# Editing a nanobody against a Staphylococcus aureus WYL domain-containing protein

The surface covered by this nanobody lay across helices and loops of a WYL domain-containing protein from Staphylococcus aureus. It combined an aromatic patch, an acidic rim and an extended loop with exposed backbone.

Target sequence: MHLQELESKFIKKMYIDPLLSTNRIFEKLKMTIKLRVHESIVERLLDFCDYDSFRQENNRYYVVDFPFIDNSYYFGLILSFGDKCEVIEPTEIRNKMKQTIKKMADNYK

Starting nanobody: QVQLQESGGGLVQAGGSLRLSCAASGSTFFIFFMGWYRQAPGKQREFVAISLSDTTYYAGSVKGRFTISRDNAKNTVYLQMNSLEPEDTAVYYCNVGSLRQNYWGQGTQVTVSA

Computed backbone of the complex, before any changes:
């Protein structure tokens, strides 16, 4: 079985009306998550959200309302910030992140 | 400053196949989605396919005939078009971006002759 055949088995396919826009798809998938972020990554996050989405929590941390889609790409983005970024809400996304990190940690035992 | 380069268009007989490619370069921004639209003469631009990593979406009119795929290491998206029909004749446009901003390619002509 070629790698491409395996990938096609695991990627969901959806069929939609061609008159629908990409924005319509995003409206259905898009959610907002609450992040606690270290000040050192604030500038990096401005590629994804506006400055007024940040609320200073203390001298070193901000809380930010962050646009998100529950898929592997956005989880990977959040993980790329390492220990500088924590998912606070919603609980479902926070728990998925915790499970992913636990599995990652098991790779280094 | 993202630059998009489409390739792979051309003239093909009905029943034939083509593979379109679109490579994104020059970017310092996050590319979340990559997709394809098309515009036939005198018609509005219409959705063909989009890849969101774990999920792909297709227009019903291309069901079973077109396959979108992407190579994230190369920032490149592909559209494999099989069983082409004259009604697939259009300029095909690459569209890539994030939830904040997106970019369009210049388009590549696909012509399917009877």
């Amino acid at each position: 079985m070629h790698l491409q055949e395996l990938e096609s088995k695991f990627i969901k396919k959806m069929y939609i009306d061609p008159l629908l826009s990409t924005n319509r798809i995003f409206e259905k998938l898009k959610m907002t998550i609450k992040l606690r972020v270290h000040e050192s990554i604030v500038e990096r996050l401005l590629d994804f959200c506006d400055y007024d989405s940040f609320r200073q929590e203390n001298n070193r941390y901000y809380v930010v309302d962050f646009p998100f889609i529950d898929n592997s790409y956005y989880f990977g983005l959040i993980l790329s910030f390492g220990d500088k970024c924590e998912v606070i809400e919603p609980t479902e996304i926070r728990n998925k992140m915790k499970q992913t990190i636990k599995k990652m940690a098991d790779n280094y035992k | 400053q993202v630059q998009l380069q489409e390739s792979g268009g051309g003239l093909v007989q009905a029943g034939g196949s083509l593979r379109l490619s679109c490579a994104a370069s020059g970017s310092t921004f996050f590319i979340f989605f990559m997709g394809w639209y098309r515009q036939a003469p005198g018609k509005q631009r219409e959705f063909v396919a989009i890849s969101l990593s774990d999920t792909t979406y297709y227009a019903g009119s291309v069901k079973g005939r077109f396959t979108i795929s992407r190579d994230n290491a190369k920032n490149t998206v592909y559209l494999q078009m099989n069983s082409l029909e004259p009604e697939d004749t259009a300029v095909y446009y690459c569209n890539v971006g994030s939830l904040r901003q997106n970019y369009w390619g210049q388009g590549t002509q696909v012509t399917v002759s009877a």

Numbering is sequential along each chain and follows no antibody scheme. All structures and changes in binding described here were computed, not measured.

At the start, the binder's CDR1 lay against target F26, F48, Y73 and Y74. CDR2 met target N71 and S72 and ran alongside the loop from K12 to P18, while CDR3 reached both the aromatic patch and the rim from L46 to D50. Each trial began from the best design so far and was compared with it.

## Trial 1: F32W and A59V

Together, F32W in CDR1 and A59V in CDR2 were predicted to destabilize the complex greatly, and were dropped. Binder F32 had nestled among target F26, I69, Y73 and Y74, while A59 touched target P18. The variant could not be placed reliably. Tryptophan may have been too bulky for the aromatic patch, but the two effects could not be separated.

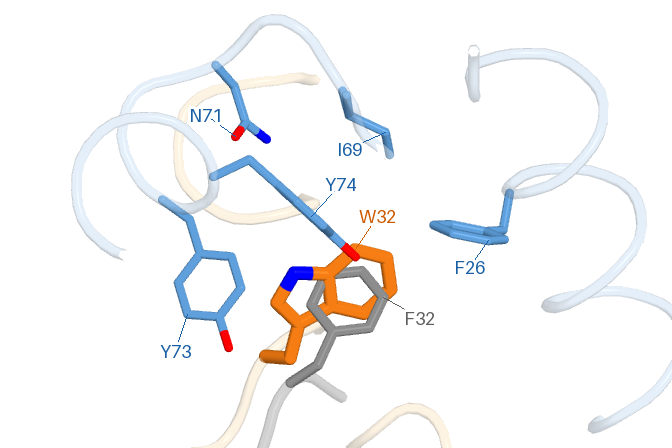
F32W beside target F26, I69, Y73 and Y74, with the old side chain gray, the new one orange and target residues blue. Only one of the repeated predictions is pictured each time, with dashes for its possible hydrogen bonds; only those that persist from model to model count as bonds in the text.

## Trial 2: Y57L

With Y57L in CDR2, the binder was expected to bind less avidly, so the starting design stayed. The tyrosine had rested against target M14, I16 and I25. Leucine reached only M14, and binder I50 lost touch with target T22. Hydrophobic character alone apparently could not replace the broad aromatic ring.

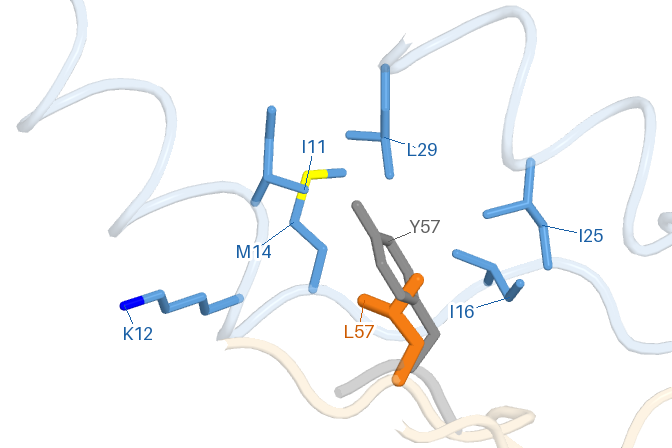
Y57L near target M14, I16 and I25.

## Trial 3: F32N

Predicted affinity was compromised by F32N, which was not kept. Of phenylalanine's partners in the aromatic patch, asparagine retained only target Y73. Contacts appeared elsewhere, including binder E46 with target P18, but a small polar amide probably covered this hydrophobic surface poorly.

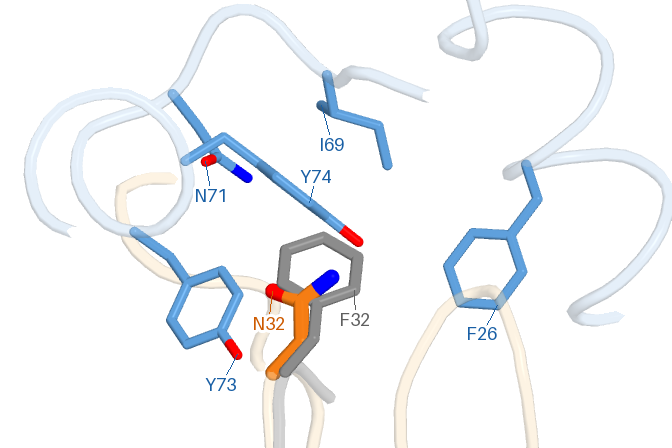
F32N facing target F26, I69, Y73 and Y74.

## Trial 4: L52V and Y57L

The CDR2 pair L52V and Y57L strongly destabilized the modelled complex and was discarded. Binder L52 had leaned on target F26 and hydrogen-bonded through its backbone to target N71. No dependable arrangement emerged for the variant. The setback exceeded that of Y57L alone, suggesting that shortening L52 added a cost.

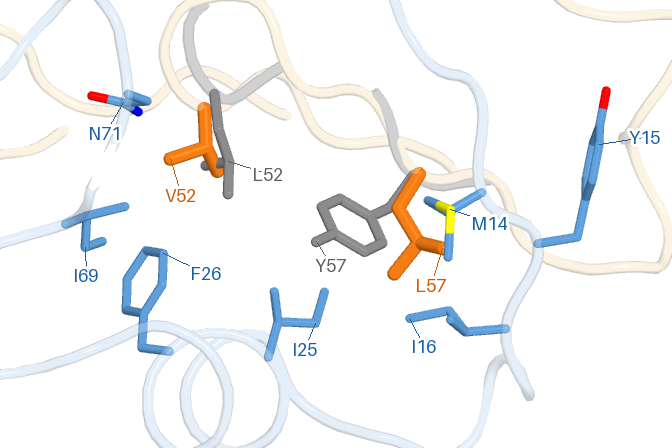
L52V and Y57L laid onto the earlier design's pose, with target M14, I16, I25, F26 and N71.

## Trial 5: Y57R and L99F

A binder carrying Y57R and the CDR3 edit L99F was expected to bind far less avidly, and neither edit was retained. Binder L99 had fitted against target F26, P67, I69 and Y74. The variant's position was uncertain. Arginine's charge may have suited its hydrophobic neighbours poorly, or phenylalanine may have crowded the leucine's site.

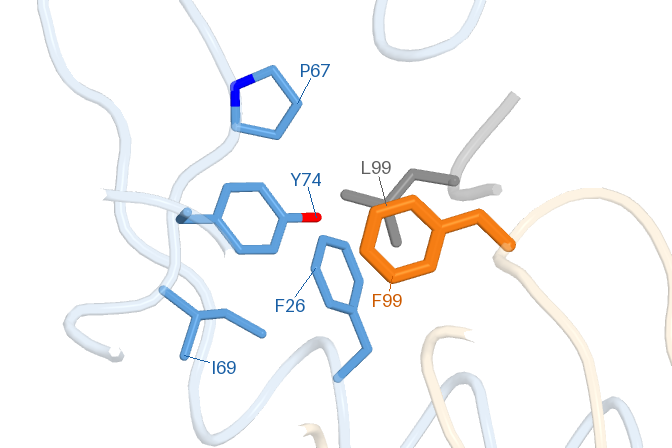
L99F among target F26, P67, I69 and Y74.

## Trial 6: D54S

Computed affinity fell sharply with D54S in CDR2, so aspartate stayed. It had lain against target N71 and S72, hydrogen-bonding to both the side chain and backbone of S72. The variant gave no trustworthy structure, but the shorter, uncharged serine plausibly could not reproduce those bonds.

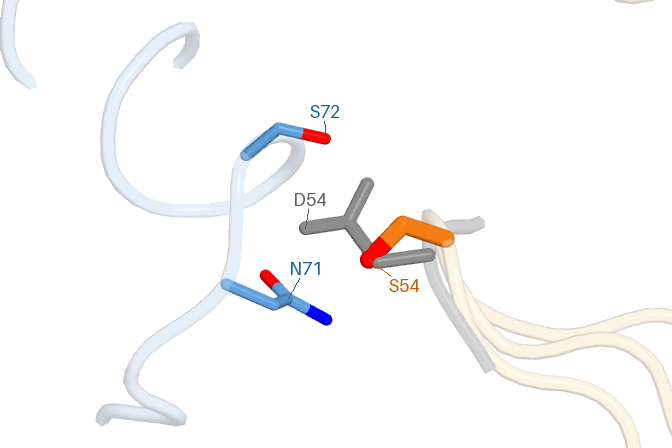
D54S laid onto the earlier design's pose, beside target N71 and S72.

## Trial 7: I50S and D54M

Combining I50S and D54M in CDR2 was predicted to destabilize the complex severely, and both were set aside. Binder I50 had touched target T22, and the new contacts could not be established. Methionine lacks the carboxylate that engaged target S72, a likely liability given D54S, although losing isoleucine's bulk may also have mattered.

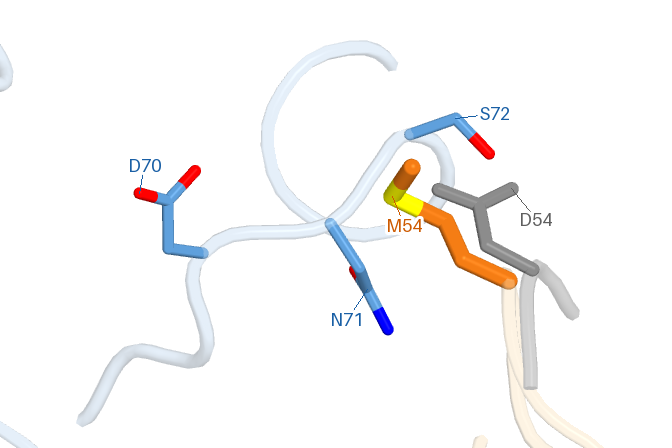
D54M laid onto the earlier design's pose, near target D70, N71 and S72.

## Trial 8: I31Q and F32L

With I31Q and F32L in CDR1, the binder was expected to hold the target much less avidly, and the pair was dropped. Binder I31 had only grazed target Y73, whereas F32 sat within the aromatic patch. That made the lost ring the likelier cause, though neither edit was isolated and the variant had no reliable placement.

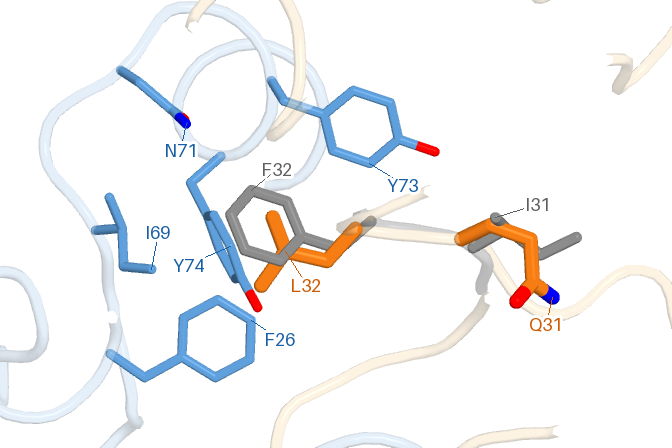
I31Q and F32L laid onto the earlier design's pose, with target F26, I69, Y73 and Y74.

## Trial 9: F32W and S53Q

Predicted affinity was badly compromised by F32W with S53Q, leaving the starting design in place. In CDR2, the small S53 had hydrogen-bonded to target S72 and touched Y73. How the variant would sit remained unclear. Both edits added bulk, so crowding was plausible, but tryptophan again came with a second edit and could not be blamed alone.

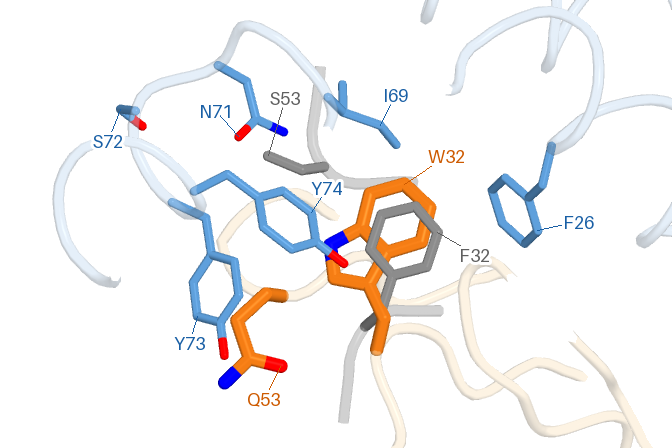
F32W and S53Q beside target F26, S72, Y73 and Y74.

## Trial 10: S98N and N102Q

The CDR3 edits S98N and N102Q were predicted to stabilize the complex, and both entered the best design so far. Neither original residue had engaged the target consistently. Now N98 hydrogen-bonded to the backbone of target D47, as did the unedited binder Q101, and Q102 bonded to target N23. The longer side chains probably brought polar partners within reach, though the credit belonged to the pair.

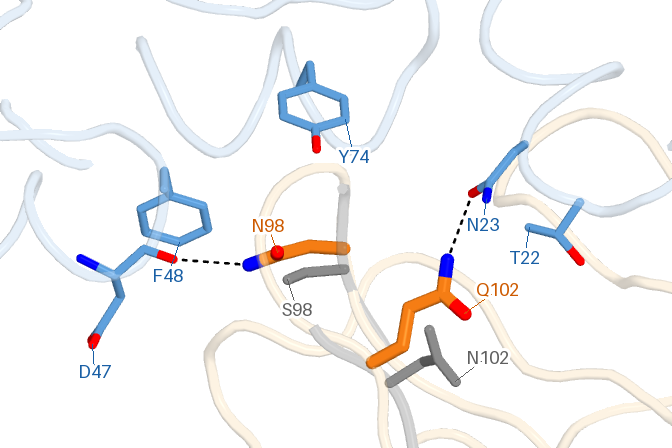
S98N and N102Q near target T22, N23, D47 and F48.

## Trial 11: R100K

The binder with R100K in CDR3 was expected to bind more avidly, and the edit was carried forward. Lysine preserved arginine's salt bridge to target D50, its hydrogen bond to the L46 backbone and its contact with F48 and C49. It also restored a bond to the target C49 backbone, seen at the start but absent after trial 10. Its compact charged tip may have fitted this rim better.

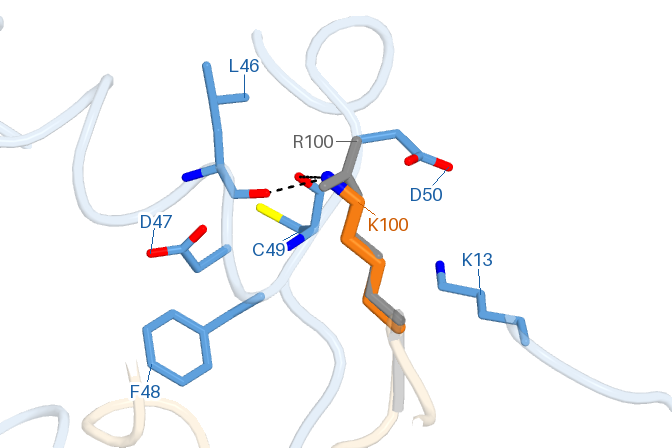
R100K with target L46, F48, C49 and D50, the old binder laid onto the new pose.

## Trial 12: Y57V

Modelled affinity declined with Y57V, which was not adopted. In the best design so far, binder Y57 touched only target I25. Valine met M14, I16 and I25, and binder F47 gained contact with target P18. These additions did not explain the result, but as with leucine, an aliphatic side chain fared worse than tyrosine.

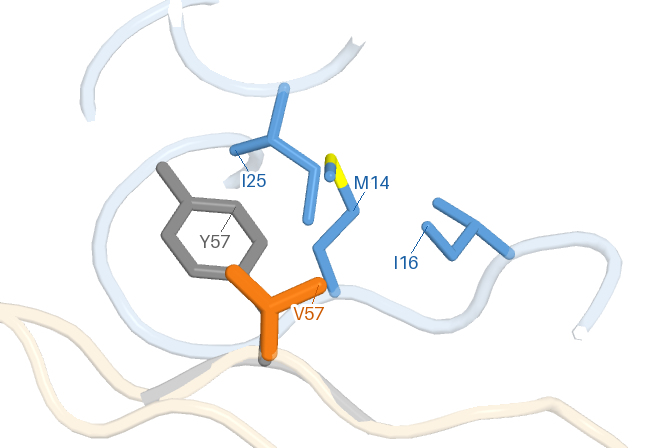
Y57V with target M14, I16 and I25, the old binder laid onto the new pose.

## Trial 13: T55S

T55S in CDR2 left the predicted stability of the complex about unchanged, so threonine stayed. By this stage it had no persistent target partner. Serine touched target K12, and the backbone of binder L99 gained a hydrogen bond to target Y74. The threonine methyl group appeared to matter little.

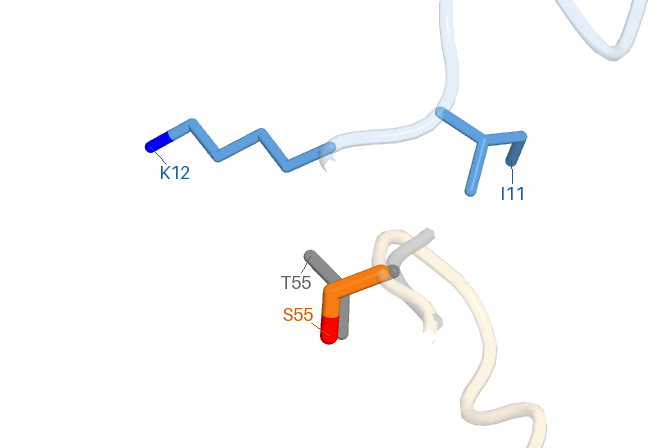
T55S with target I11 and K12, the old binder laid onto the new pose.

## Trial 14: Y57G and L99T

With Y57G and L99T, the binder was expected to bind far less avidly, and both were rejected. Glycine gave up target I25 and merely brushed M14. Threonine kept target K30, P67 and Y74 and formed hydrogen bonds to Y74, but lost leucine's contacts with F26, F68 and I69. The new polar bonds apparently could not offset the hydrophobic contact lost across both sites.

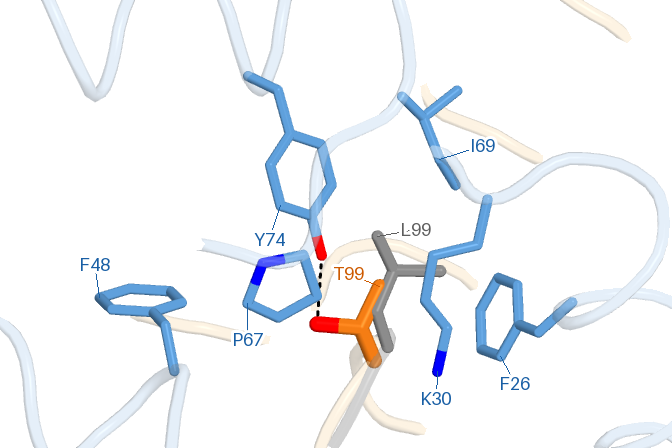
L99T with target F26, K30, P67, I69 and Y74, the old binder laid onto the new pose.

## Trial 15: S53G and N95D

Predicted affinity dropped with S53G and the CDR3 edit N95D, and neither was kept. Glycine lost serine's hydrogen bonds to target S72 and the Y73 backbone, while position 95 only skimmed target T22 before and after. Binder N98 also lost its bond to target D47. The missing hydroxyl was a plausible cause, though the added negative charge could have contributed.

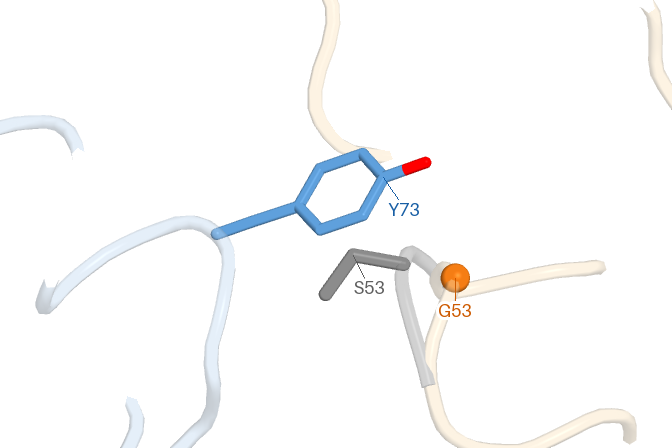
S53G beside target Y73, the old binder laid onto the new pose.

## Trial 16: F32L and Q102R

F32L with Q102R destabilized the modelled complex, and the pair was left behind. Leucine still met target Y73 and Y74 but no longer reached F26 or I69. Arginine maintained the hydrogen bond to target N23 and added contact with F26. Incomplete filling of the aromatic patch seemed the likelier explanation, in line with F32N, although the edits were not separated.

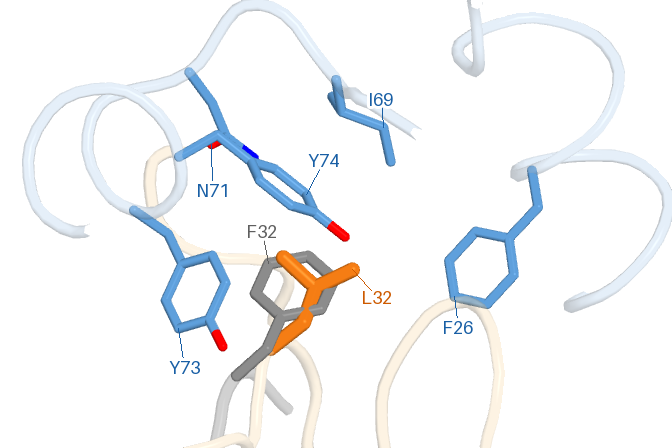
F32L among target F26, I69, Y73 and Y74.

## Trial 17: Q101R

The binder with Q101R in CDR3 was expected to bind about as avidly as the best design so far, which stayed unchanged. Arginine exchanged glutamine's hydrogen bond to the target D47 backbone for a salt bridge with the same residue. The cost of stripping water from the charges may have cancelled their attraction.

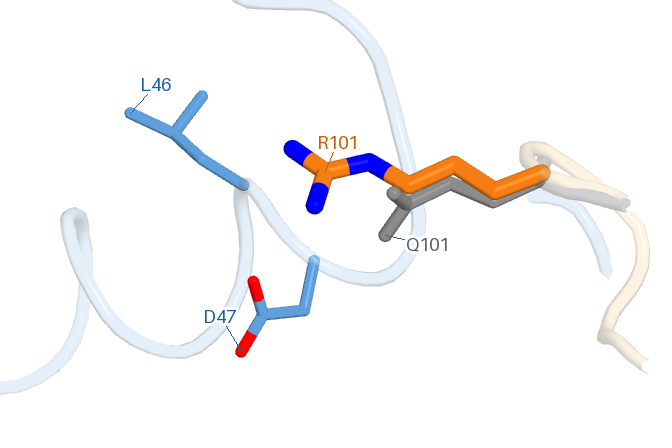
Q101R with target L46 and D47, the old binder laid onto the new pose.

## The final design and what the target wants

The best design overall carried S98N, R100K and N102Q. It was predicted to bind far better than the starting nanobody, and its interface was modelled with confidence.

Final nanobody: QVQLQESGGGLVQAGGSLRLSCAASGSTFFIFFMGWYRQAPGKQREFVAISLSDTTYYAGSVKGRFTISRDNAKNTVYLQMNSLEPEDTAVYYCNVGNLKQQYWGQGTQVTVSA

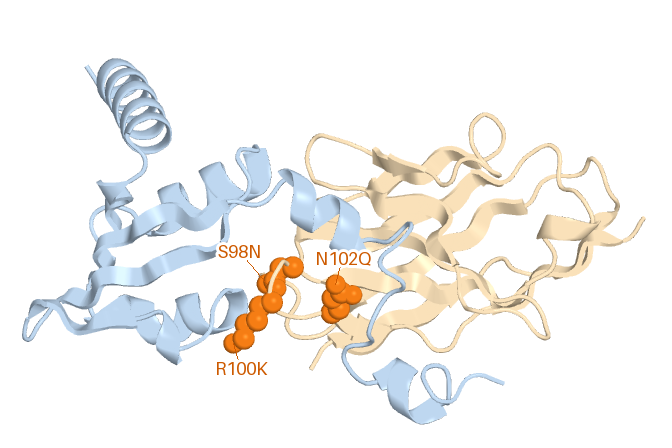
The whole final complex, with the target pale blue, the binder pale orange and the side chains from S98N, R100K and N102Q as orange spheres.

The predictions favored a hydrophobic centre, with binder F32 and L99 covering target F26, I69 and Y74, supported by F33, I50 and L52 against target F26. Every variant that replaced F32 or L99 fared worse, although only F32N was tested alone. Tyrosine was preferred at binder position 57, near target I25, over both leucine and valine.

Around that centre, the predictions favored polar groups of suitable reach: binder S53 and D54 beside target S72, the amide pair N98 and Q102 for the target D47 backbone and N23, and lysine at 100 for target D50 and the nearby backbone. Serine at binder position 55 and arginine at 101 were tolerated without benefit. On this computed evidence, the changes to avoid were removing the rings at 32 and 57, giving up the aspartate at 54 and, less certainly, altering the size of the side chains at 52, 53 and 99.